Q: The target is the Phage-Barnase-EndoU-ColicinE5/D-RelE like nuclease 3 domain-containing protein from Helicobacter pylori.

Target sequence: MIIEKASNKEVELLQDANLKHPEDVGASLNHEALNHIPKRHGVNSVNVRNGEIPITYEDIANYRDVVNNADEIIRSIGKGNKENITAFKQVNGYAVVVEQAVNRNSELVLKTMFKSNGDYKNNNAYKKFSSTGLNANAKVQP

Starting antibody Fv: VH: EVTLKESGPALVKPTQTLTLTCTFSGFSLSARLGQIGWIRQPPGKALEWLANIFSRFAPQYNPSLKNRLTISKDTSKNQVVLTMTNMDPVDTATYYCARMLENPFDVWGQGTMVTVSS VL: DIQMTQSPSSLSASVGDRVTITCLASEDIDKYLAWYQQKPGKAPKLLIYAADKLQSGVPSRFSGSGSGTDYTLTISSLQPEDFATYYCQQSWDPPLTFGGGTKVEIK

Predicted starting complex, target first:
């Protein structure tokens, strides 16, 4: 279900993503994400046993606050060759990572959310998406 | 009509670098949906994906080969170039370039056979 | 990496038979699955995309089905020109991976 409009930063990142109306893209949270994220990143998950900080249902309900206050947002190609927006927010000694994908209905759908210890730039997701994101062609500099 | 054609050497010696060119027409790689992939097939064996190049994103490489592969494009010439270093006889295969649109490879080149031998 | 397990590796059938080829993915690929036909000495030809959608110009006797990890290509009435090797391929998550192929021989 759509819960809010995409932010101005997200709209700017999606301008050339072949969306019908990029200025009207809605952020969407569905039952699949509510089932998937606690299983993968919740208190009883393998990832938490391996050192992640647990994601709660309250964290998921507030994921848009992470996106809207992120330190960095990266557009890349995700699973299914879909346009992907990943937000990274540093919270002192840990990072919150939120991954969203554009679906067929031009909705920006929450796919995953997790918390990991350390600097977000050392996170494997950051390394993956910064290396597969939009080509940052450094043009002429003064 | 969309077409792709592979060109490059038919014979390469072990340790040499292979350079293959895919020349295409009927679509533009500068468009955001255009993708060109390289796939190879050793004689009598299955297909193996090597790399994809996109209009605006960093290329994707098969991780088993990523230290040996470089893919680049020249959109003004409608060409994609694959470079593969340190060739070995096990790399003997037919090499295809193909367009990927909405996740399948819908148009393929005819392929070029590359033999690696002393 | 997503492994694609294709079965059978080969089969023989008579003209007019219904032929079924299966492809199992090691994880859910959300119908990002294509089927290709390849005849000797030729490039692969796309038959089915998105698990169940027929590519333009492909005869209607070819159909695809499946979801999650389990996918099937069906030829409803095998024709002599269907002698070929068939490959499945996932496009859900790189590296893009193909099945090992199924060689279909006409009796």
């Amino acid at each position: 279900m759509i819960i809010e409009k995409a932010s101005n930063k997200e709209v700017e990142l999606l301008q050339d993503a072949n969306l019908k109306h990029p200025e009207d893209v809605g952020a969407s949270l569905n039952h699949e994400a509510l089932n998937h994220i606690p299983k993968r990143h919740g208190v009883n998950s393998v990832n938490v046993r391996n050192g992640e900080i647990p994601i709660t249902y309250e964290d998921i309900a507030n994921y848009r606050d992470v996106v809207n206050n992120a330190d960095e947002i990266i557009r890349s190609i995700g699973k299914g060759n879909k346009e992907n927006i990943t937000a990274f927010k540093q919270v002192n000694g840990y990072a919150v990572v939120v991954e969203q994908a554009v679906n067929r209905n031009s909705e920006l759908v929450l796919k995953t959310m997790f918390k990991s210890n350390g600097d977000y730039k050392n996170n494997n997701a950051y390394k993956k998406f910064s290396s597969t994101g939009l080509n940052a062609n450094a043009k002429v500099q003064p | 009509e969309v077409t792709l054609k592979e060109s490059g050497p038919a014979l390469v010696k072990p340790t040499q670098t292979l350079t293959l060119t895919c020349t295409f027409s009927g679509f533009s790689l500068s468009a955001r949906l255009g993708q060109i992939g390289w796939i190879r097939q050793p004689p009598g064996k299955a297909l193996e994906w090597l790399a994809n190049i996109f209009s605006r994103f960093a290329p994707q490489y098969n991780p088993s080969l990523k230290n040996r592969l470089t893919i680049s494009k020249d959109t003004s010439k409608n060409q994609v170039v694959l470079t593969m270093t340190n060739m070995d006889p096990v790399d003997t295969a037919t090499y295809y370039c193909a367009r990927m649109l909405e996740n399948p490879f819908d148009v393929w080149g005819q392929g070029t056979m590359v033999t690696v031998s002393s | 990496d997503i492994q694609m397990t294709q079965s059978p590796s080969s089969l023989s059938a008579s003209v007019g038979d219904r032929v079924t080829i299966t492809c199992l993915a090691s994880e859910d690929i959300d119908k990002y699955l294509a089927w290709y036909q390849q005849k000797p000495g030729k490039a692969p030809k796309l038959l089915i995309y998105a698990a169940d959608k027929l590519q333009s110009g492909v005869p209607s006797r070819f159909s695809g089905s499946g979801s999650g990890t389990d996918y099937t290509l069906t030829i409803s009435s095998l024709q002599p020109e269907d002698f070929a090797t068939y490959y499945c391929q996932q496009s859900w998550d790189p590296p893009l991976t193909f099945g090992g192929g199924t060689k279909v021989e006409i009796k």

A: All structures and binding effects here are computed predictions, not measurements.

Q: Numbering each chain sequentially, with H: and L: marking the binder's heavy and light chains, is the binder worse after H:Gln60Tyr?

A: Yes, it is predicted to bind worse. H:Gln60, in CDR-H2, only grazes target Ile77. A rigid aromatic ring may fit poorly there, but the mutant has no reliable pose to confirm that. The starting sequence remains the working design.

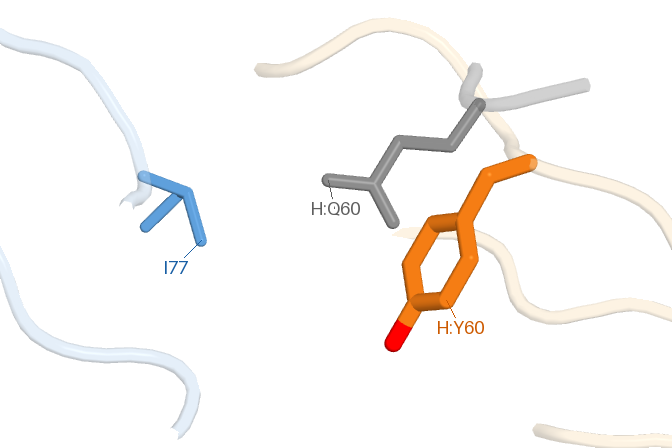
H:Gln60Tyr beside target Ile77, with the old side chain gray, the new one orange and target residues blue. Throughout, dashed lines are the polar contacts of just the one model drawn; a bond that most other predictions lack is treated as absent in the text.

Q: Should L:Ser91Leu be considered a gain-of-binding mutation?

A: No, its predicted effect is neutral, so it is not kept. Serine and leucine at this CDR-L3 position both just brush target Gly80 and Asn81. Elsewhere, H:Gln35 loses its hydrogen bond to target Asn81, and H:Arg56 comes near the similarly charged target Arg75.

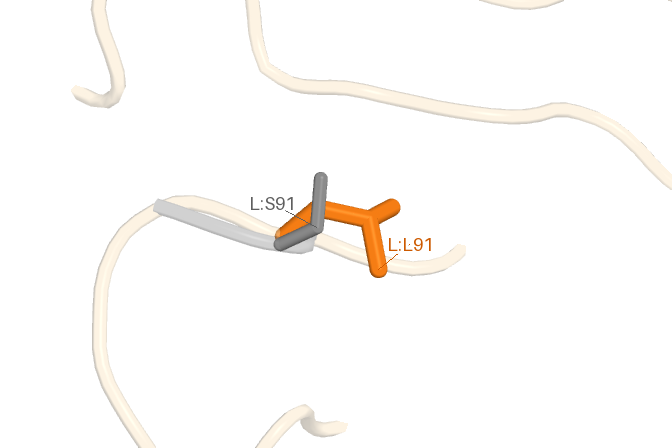
L:Ser91Leu, with the old binder laid onto the new pose.

Q: Up, down or flat: binding after H:Phe54Ser with H:Asn103Ser?

A: Down, by prediction, and both are dropped. H:Phe54 in CDR-H2 rests against target Ile77, while H:Asn103 in CDR-H3 has no lasting contact. The mutant cannot be placed with confidence. Losing hydrophobic packing is a plausible cause, though the two effects are not separated.

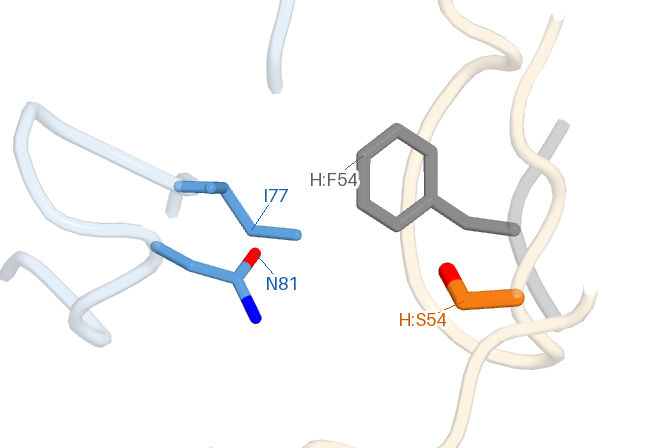
H:Phe54Ser with target Ile77 and Asn81.

Q: Is a mutant with H:Phe54Met and H:Asn103His a worse binder than the working design?

A: No, it is predicted to bind about the same, and neither is kept. H:Met54 only skims target Ile77, and H:His103 finds no steady partner. H:Arg32 leaves target Asn18, and H:Arg56 nears target Arg75. Methionine may preserve enough nonpolar character where serine does not, but the accompanying mutations differ too.

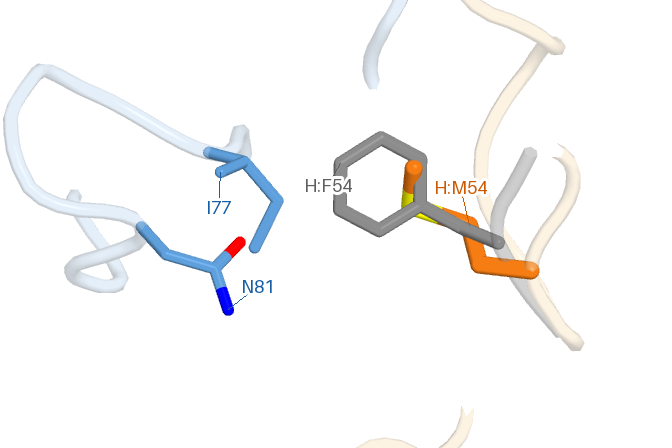
H:Phe54Met with target Ile77 and Asn81.

Q: Does L:Asp93Gly count as a gain-of-binding mutation?

A: No, it is predicted to lose binding, so aspartate stays. L:Asp93 in CDR-L3 lies against target Lys79, whereas the mutant has no dependable pose. Glycine removes that packing and a negative charge beside the lysine, and may also loosen the loop.

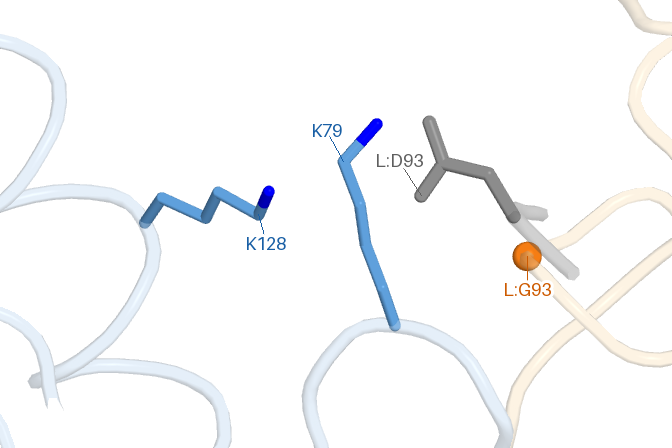
L:Asp93Gly with target Lys79 and Lys128.

Q: Is binding up, down or flat after H:Phe57Met?

A: Flat in the prediction, leaving the working design unchanged. H:Phe57 in CDR-H2 covers target Arg75, Ser76, Ile77, Glu83, Gly133 and Leu134. Methionine keeps only the strand from Arg75 to Ile77, which may be the part that matters. Meanwhile H:Glu102 gains a backbone hydrogen bond to target Asn81, and H:Arg32 loses target Ala17 and Asn18.

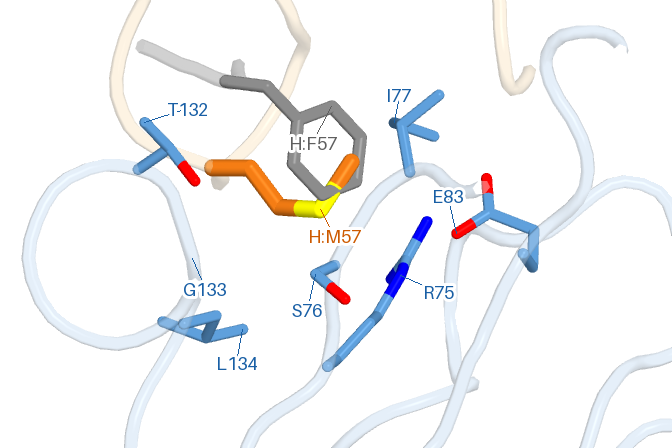
H:Phe57Met with target residues including Arg75, Ser76, Ile77 and Leu134.

Q: Is the binder worse after H:Arg56His?

A: No, modelled binding is about the same, and arginine stays. H:Arg56 in CDR-H2 packs against target Asp16 and forms a salt bridge with it. The shorter, mostly uncharged histidine makes only glancing contact with target Asp16, Arg75 and Leu134. The contacts do not explain why losing the bridge costs so little.

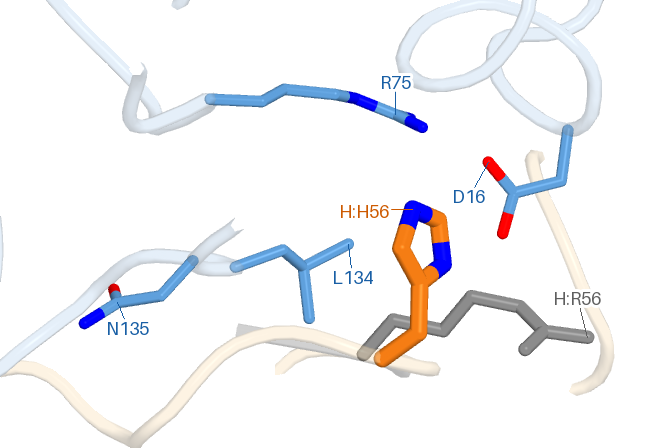
H:Arg56His with target Asp16, Arg75, Leu134 and Asn135.

Q: Should H:Asn103Gly be considered a gain of binding?

A: No, it is predicted to be neutral and is not adopted. The CDR-H3 asparagine has no stable contact, and glycine merely grazes target Asn81, suggesting that this side chain contributes little. H:Arg32 loses target Ala17, and H:Arg56 again approaches target Arg75.

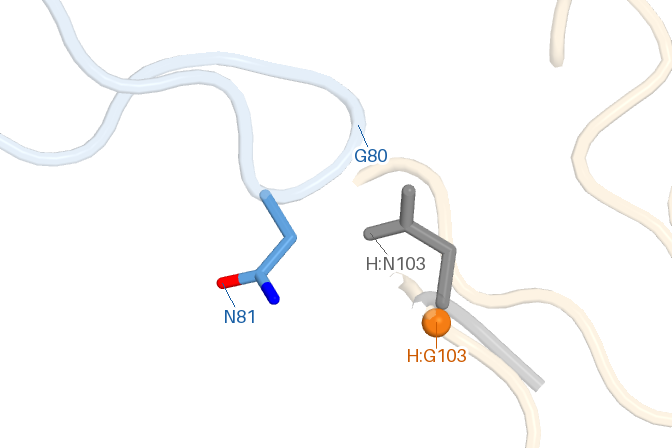
H:Asn103Gly with target Gly80 and Asn81.

Q: Up, down or flat after H:Ser55Tyr?

A: Up, by prediction, so H:Tyr55 joins the working design. Neither serine nor tyrosine at this CDR-H2 position contacts the target steadily. Its neighbor H:Arg56 gains packing against target Leu134, while H:Arg32 loses target Ala17. The ring may help indirectly by shaping the loop, as no contact of its own explains the gain.

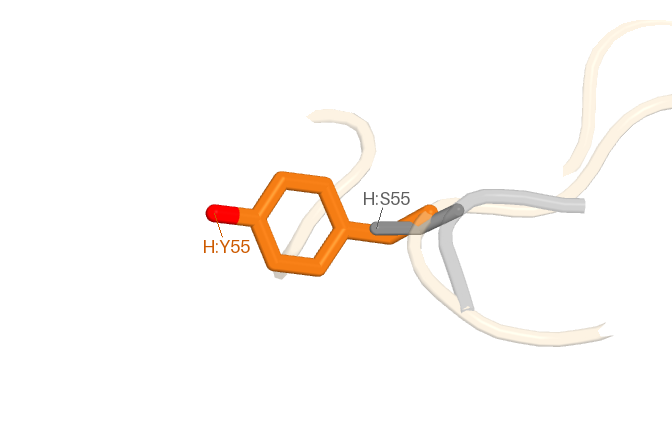
H:Ser55Tyr in close-up.

Q: Does H:Pro59Asn make a worse binder than this working design?

A: Yes, predicted binding is worse, so proline stays. H:Pro59 in CDR-H2 has no persistent target contact, and the mutant's placement is uncertain. Proline restricts the backbone, so it may hold its neighbors in a shape that the more flexible asparagine cannot maintain.

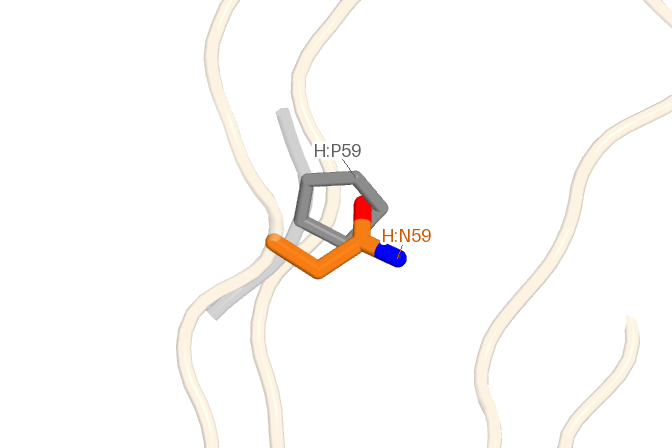
H:Pro59Asn in close-up.

Q: Is H:Arg32Gln with H:Phe54Leu a gain-of-binding mutant?

A: No, it is expected to lose binding and is set aside. In the working design, H:Arg32 in CDR-H1 leans on target Asn18, and H:Phe54 on target Ile77. No trustworthy pose emerges for the mutant. Glutamine removes a charge and leucine replaces a flat ring with a branched chain, so either or both could be responsible.

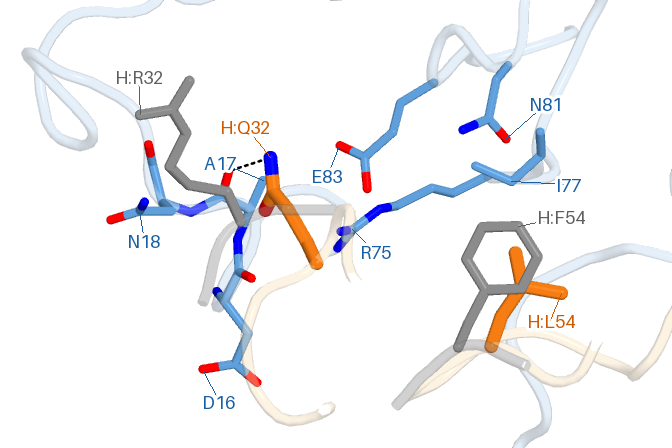
H:Arg32Gln and H:Phe54Leu with target residues including Asp16, Asn18 and Ile77.

Q: Where does binding go after L:Asp93Tyr: up, down or flat?

A: Down in the prediction, so aspartate is retained. It packs against target Lys79, while the tyrosine mutant has no convincing pose. Since both tiny glycine and bulky tyrosine fare worse, a compact acidic side chain seems to suit the spot beside this lysine.

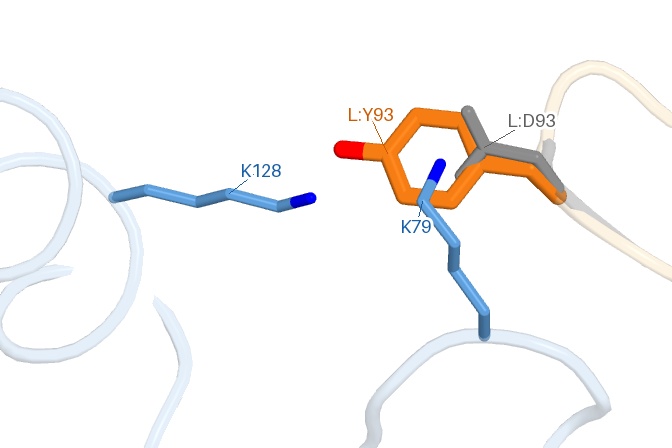
L:Asp93Tyr laid onto the earlier design's pose, with target Lys79 and Lys128.

Q: With H:Tyr55 now present, is the binder worse after H:Phe57Met?

A: No, computed binding is about the same, and the mutation is not kept. Both side chains contact target Arg75, Ser76 and Leu134, but methionine trades Ile77 for Gly133. This patch appears to accept a flexible hydrophobic chain in place of the ring, even as the exact contacts shift.

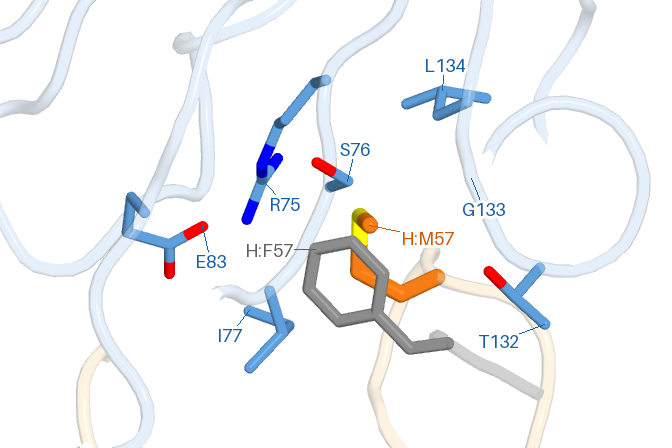
H:Phe57Met with target residues including Arg75, Ile77, Gly133 and Leu134.

Q: Should H:Leu33Val be called a gain-of-binding mutation?

A: No, the prediction is neutral, and leucine stays. H:Leu33 in CDR-H1 sits against target Ile77 and Glu83, while the shorter valine makes no steady contact. That packing apparently contributes little in this design.

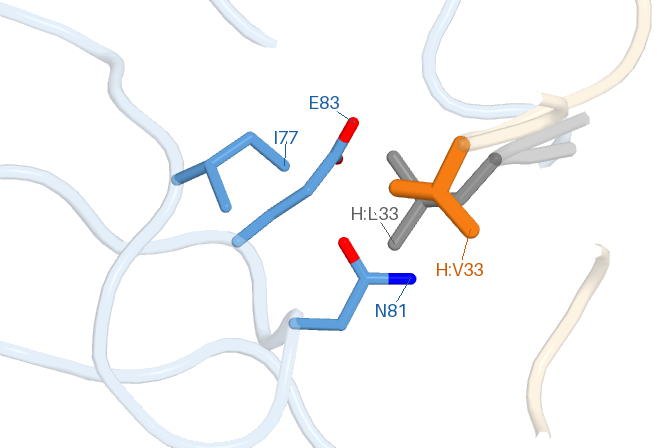
H:Leu33Val with target Ile77, Asn81 and Glu83.

Q: Up, down or flat: binding after H:Ala58Pro?

A: Up, as modelled, and H:Pro58 is carried forward. Alanine at this CDR-H2 position meets target Thr132, and proline extends the contact to Gly133. H:Arg56 gains a hydrogen bond to the backbone of target Glu12 and packing against Val140, while L:Tyr32 gains a hydrogen bond to the backbone of target Gly80. Proline may both add nonpolar surface and stiffen the loop in a useful shape.

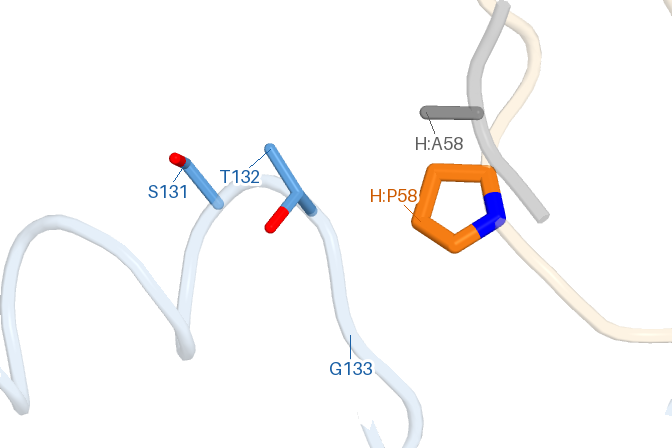
H:Ala58Pro with target Ser131, Thr132 and Gly133.

Q: Is the H:Ser30Arg mutant a worse binder than the working design?

A: No, it is predicted to bind about the same and is not adopted. Either residue at this CDR-H1 position just brushes target Asp16. H:Arg32 gains a salt bridge with target Glu83 but nears the positive target Arg104, and H:Leu33 picks up target Asn81. H:Arg56 and H:Lys73 lose hydrogen bonds to the target backbone at Glu12 and Gln141, respectively. These gains and losses may cancel.

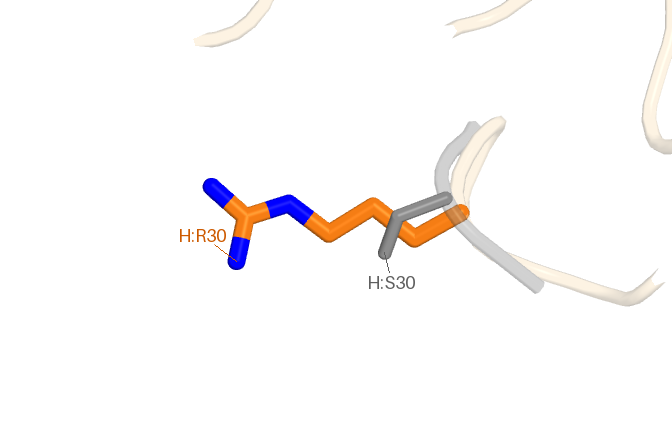
H:Ser30Arg in close-up.

Q: Should H:Ala31Glu with H:Phe57Leu be considered a gain-of-binding mutant?

A: Yes, the predicted gain is large, and both enter the working design. H:Ala31 in CDR-H1 has no steady contact, and glutamate only grazes target Asp16. H:Leu57 keeps the ring's contacts with target Arg75, Ile77 and Gly133 but gives up Ser76 and Leu134.

Nearby, H:Tyr55 now packs against target Asp16, and H:Arg56 forms a salt bridge with target Glu12. H:Arg32 leaves target Asn18, while H:Lys73 and L:Tyr32 lose hydrogen bonds to the target backbone at Gln141 and Gly80. CDR-H2 may settle better against the acidic patch, but neither mutation can be credited alone.

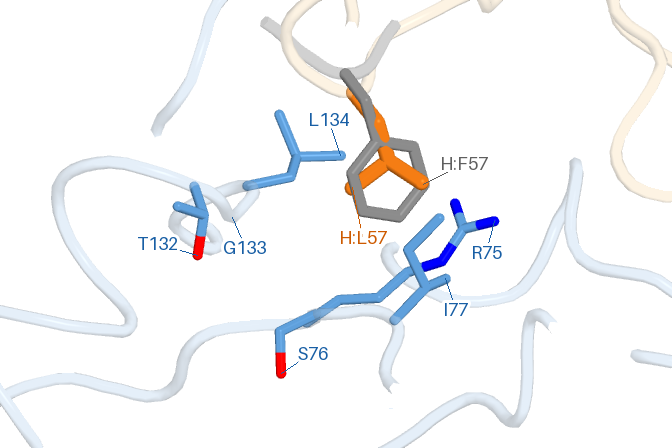
H:Phe57Leu with target residues including Arg75, Ile77, Gly133 and Leu134.

Q: Which design is best overall?

A: The one carrying H:Ala31Glu, H:Ser55Tyr, H:Phe57Leu and H:Ala58Pro. It is predicted to bind far better than the start, with a confidently modelled interface.

Its sequence: VH: EVTLKESGPALVKPTQTLTLTCTFSGFSLSERLGQIGWIRQPPGKALEWLANIFYRLPPQYNPSLKNRLTISKDTSKNQVVLTMTNMDPVDTATYYCARMLENPFDVWGQGTMVTVSS VL: DIQMTQSPSSLSASVGDRVTITCLASEDIDKYLAWYQQKPGKAPKLLIYAADKLQSGVPSRFSGSGSGTDYTLTISSLQPEDFATYYCQQSWDPPLTFGGGTKVEIK

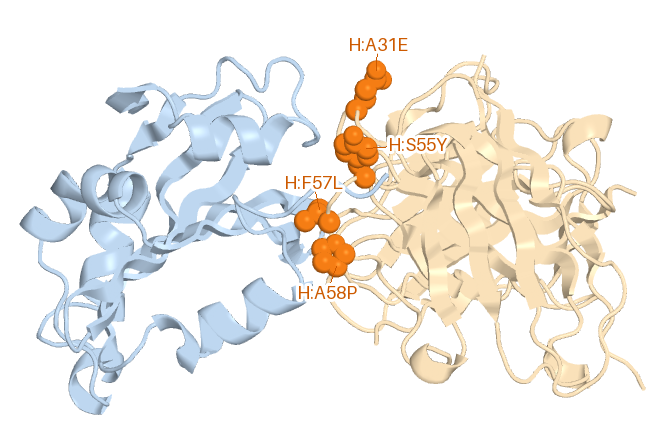
The whole final complex, with the target pale blue, the binder pale orange and side chains that differ from the start as orange spheres.

Q: What does this target want from a binder?

A: The predictions favor an interface centered on CDR-H2. Hydrophobic H:Phe54 and H:Leu57 cover target Ile77, and rigid H:Pro58 meets target Thr132 and Gly133. Aromatic H:Tyr55 lies against target Asp16 and Val140. Positive H:Arg56 bridges target Glu12 and Asp16 despite nearby Arg75, although histidine is tolerated in the starting design. H:Leu57 and H:Glu31 are supported only as a pair. In CDR-H1, H:Leu33 makes a backbone hydrogen bond with target Asp16 and packs against Asn18, Asn81 and Glu83, though valine is neutral earlier on.

On the light chain, the predictions favor aromatic and acidic side chains around target Lys79 to Lys82. L:Trp92 and L:Tyr32 pack against those lysines and Gly80, with L:Trp92 adding a backbone hydrogen bond to target Gly80. L:Asp30 forms a salt bridge with target Lys82, and L:Asp93 rests on target Lys79.

They disfavor glycine or tyrosine in place of L:Asp93, as well as H:Pro59Asn and H:Gln60Tyr, even though those heavy-chain positions have little or no target contact. Serine or leucine in place of H:Phe54 also looks risky, although each appears only alongside another mutation.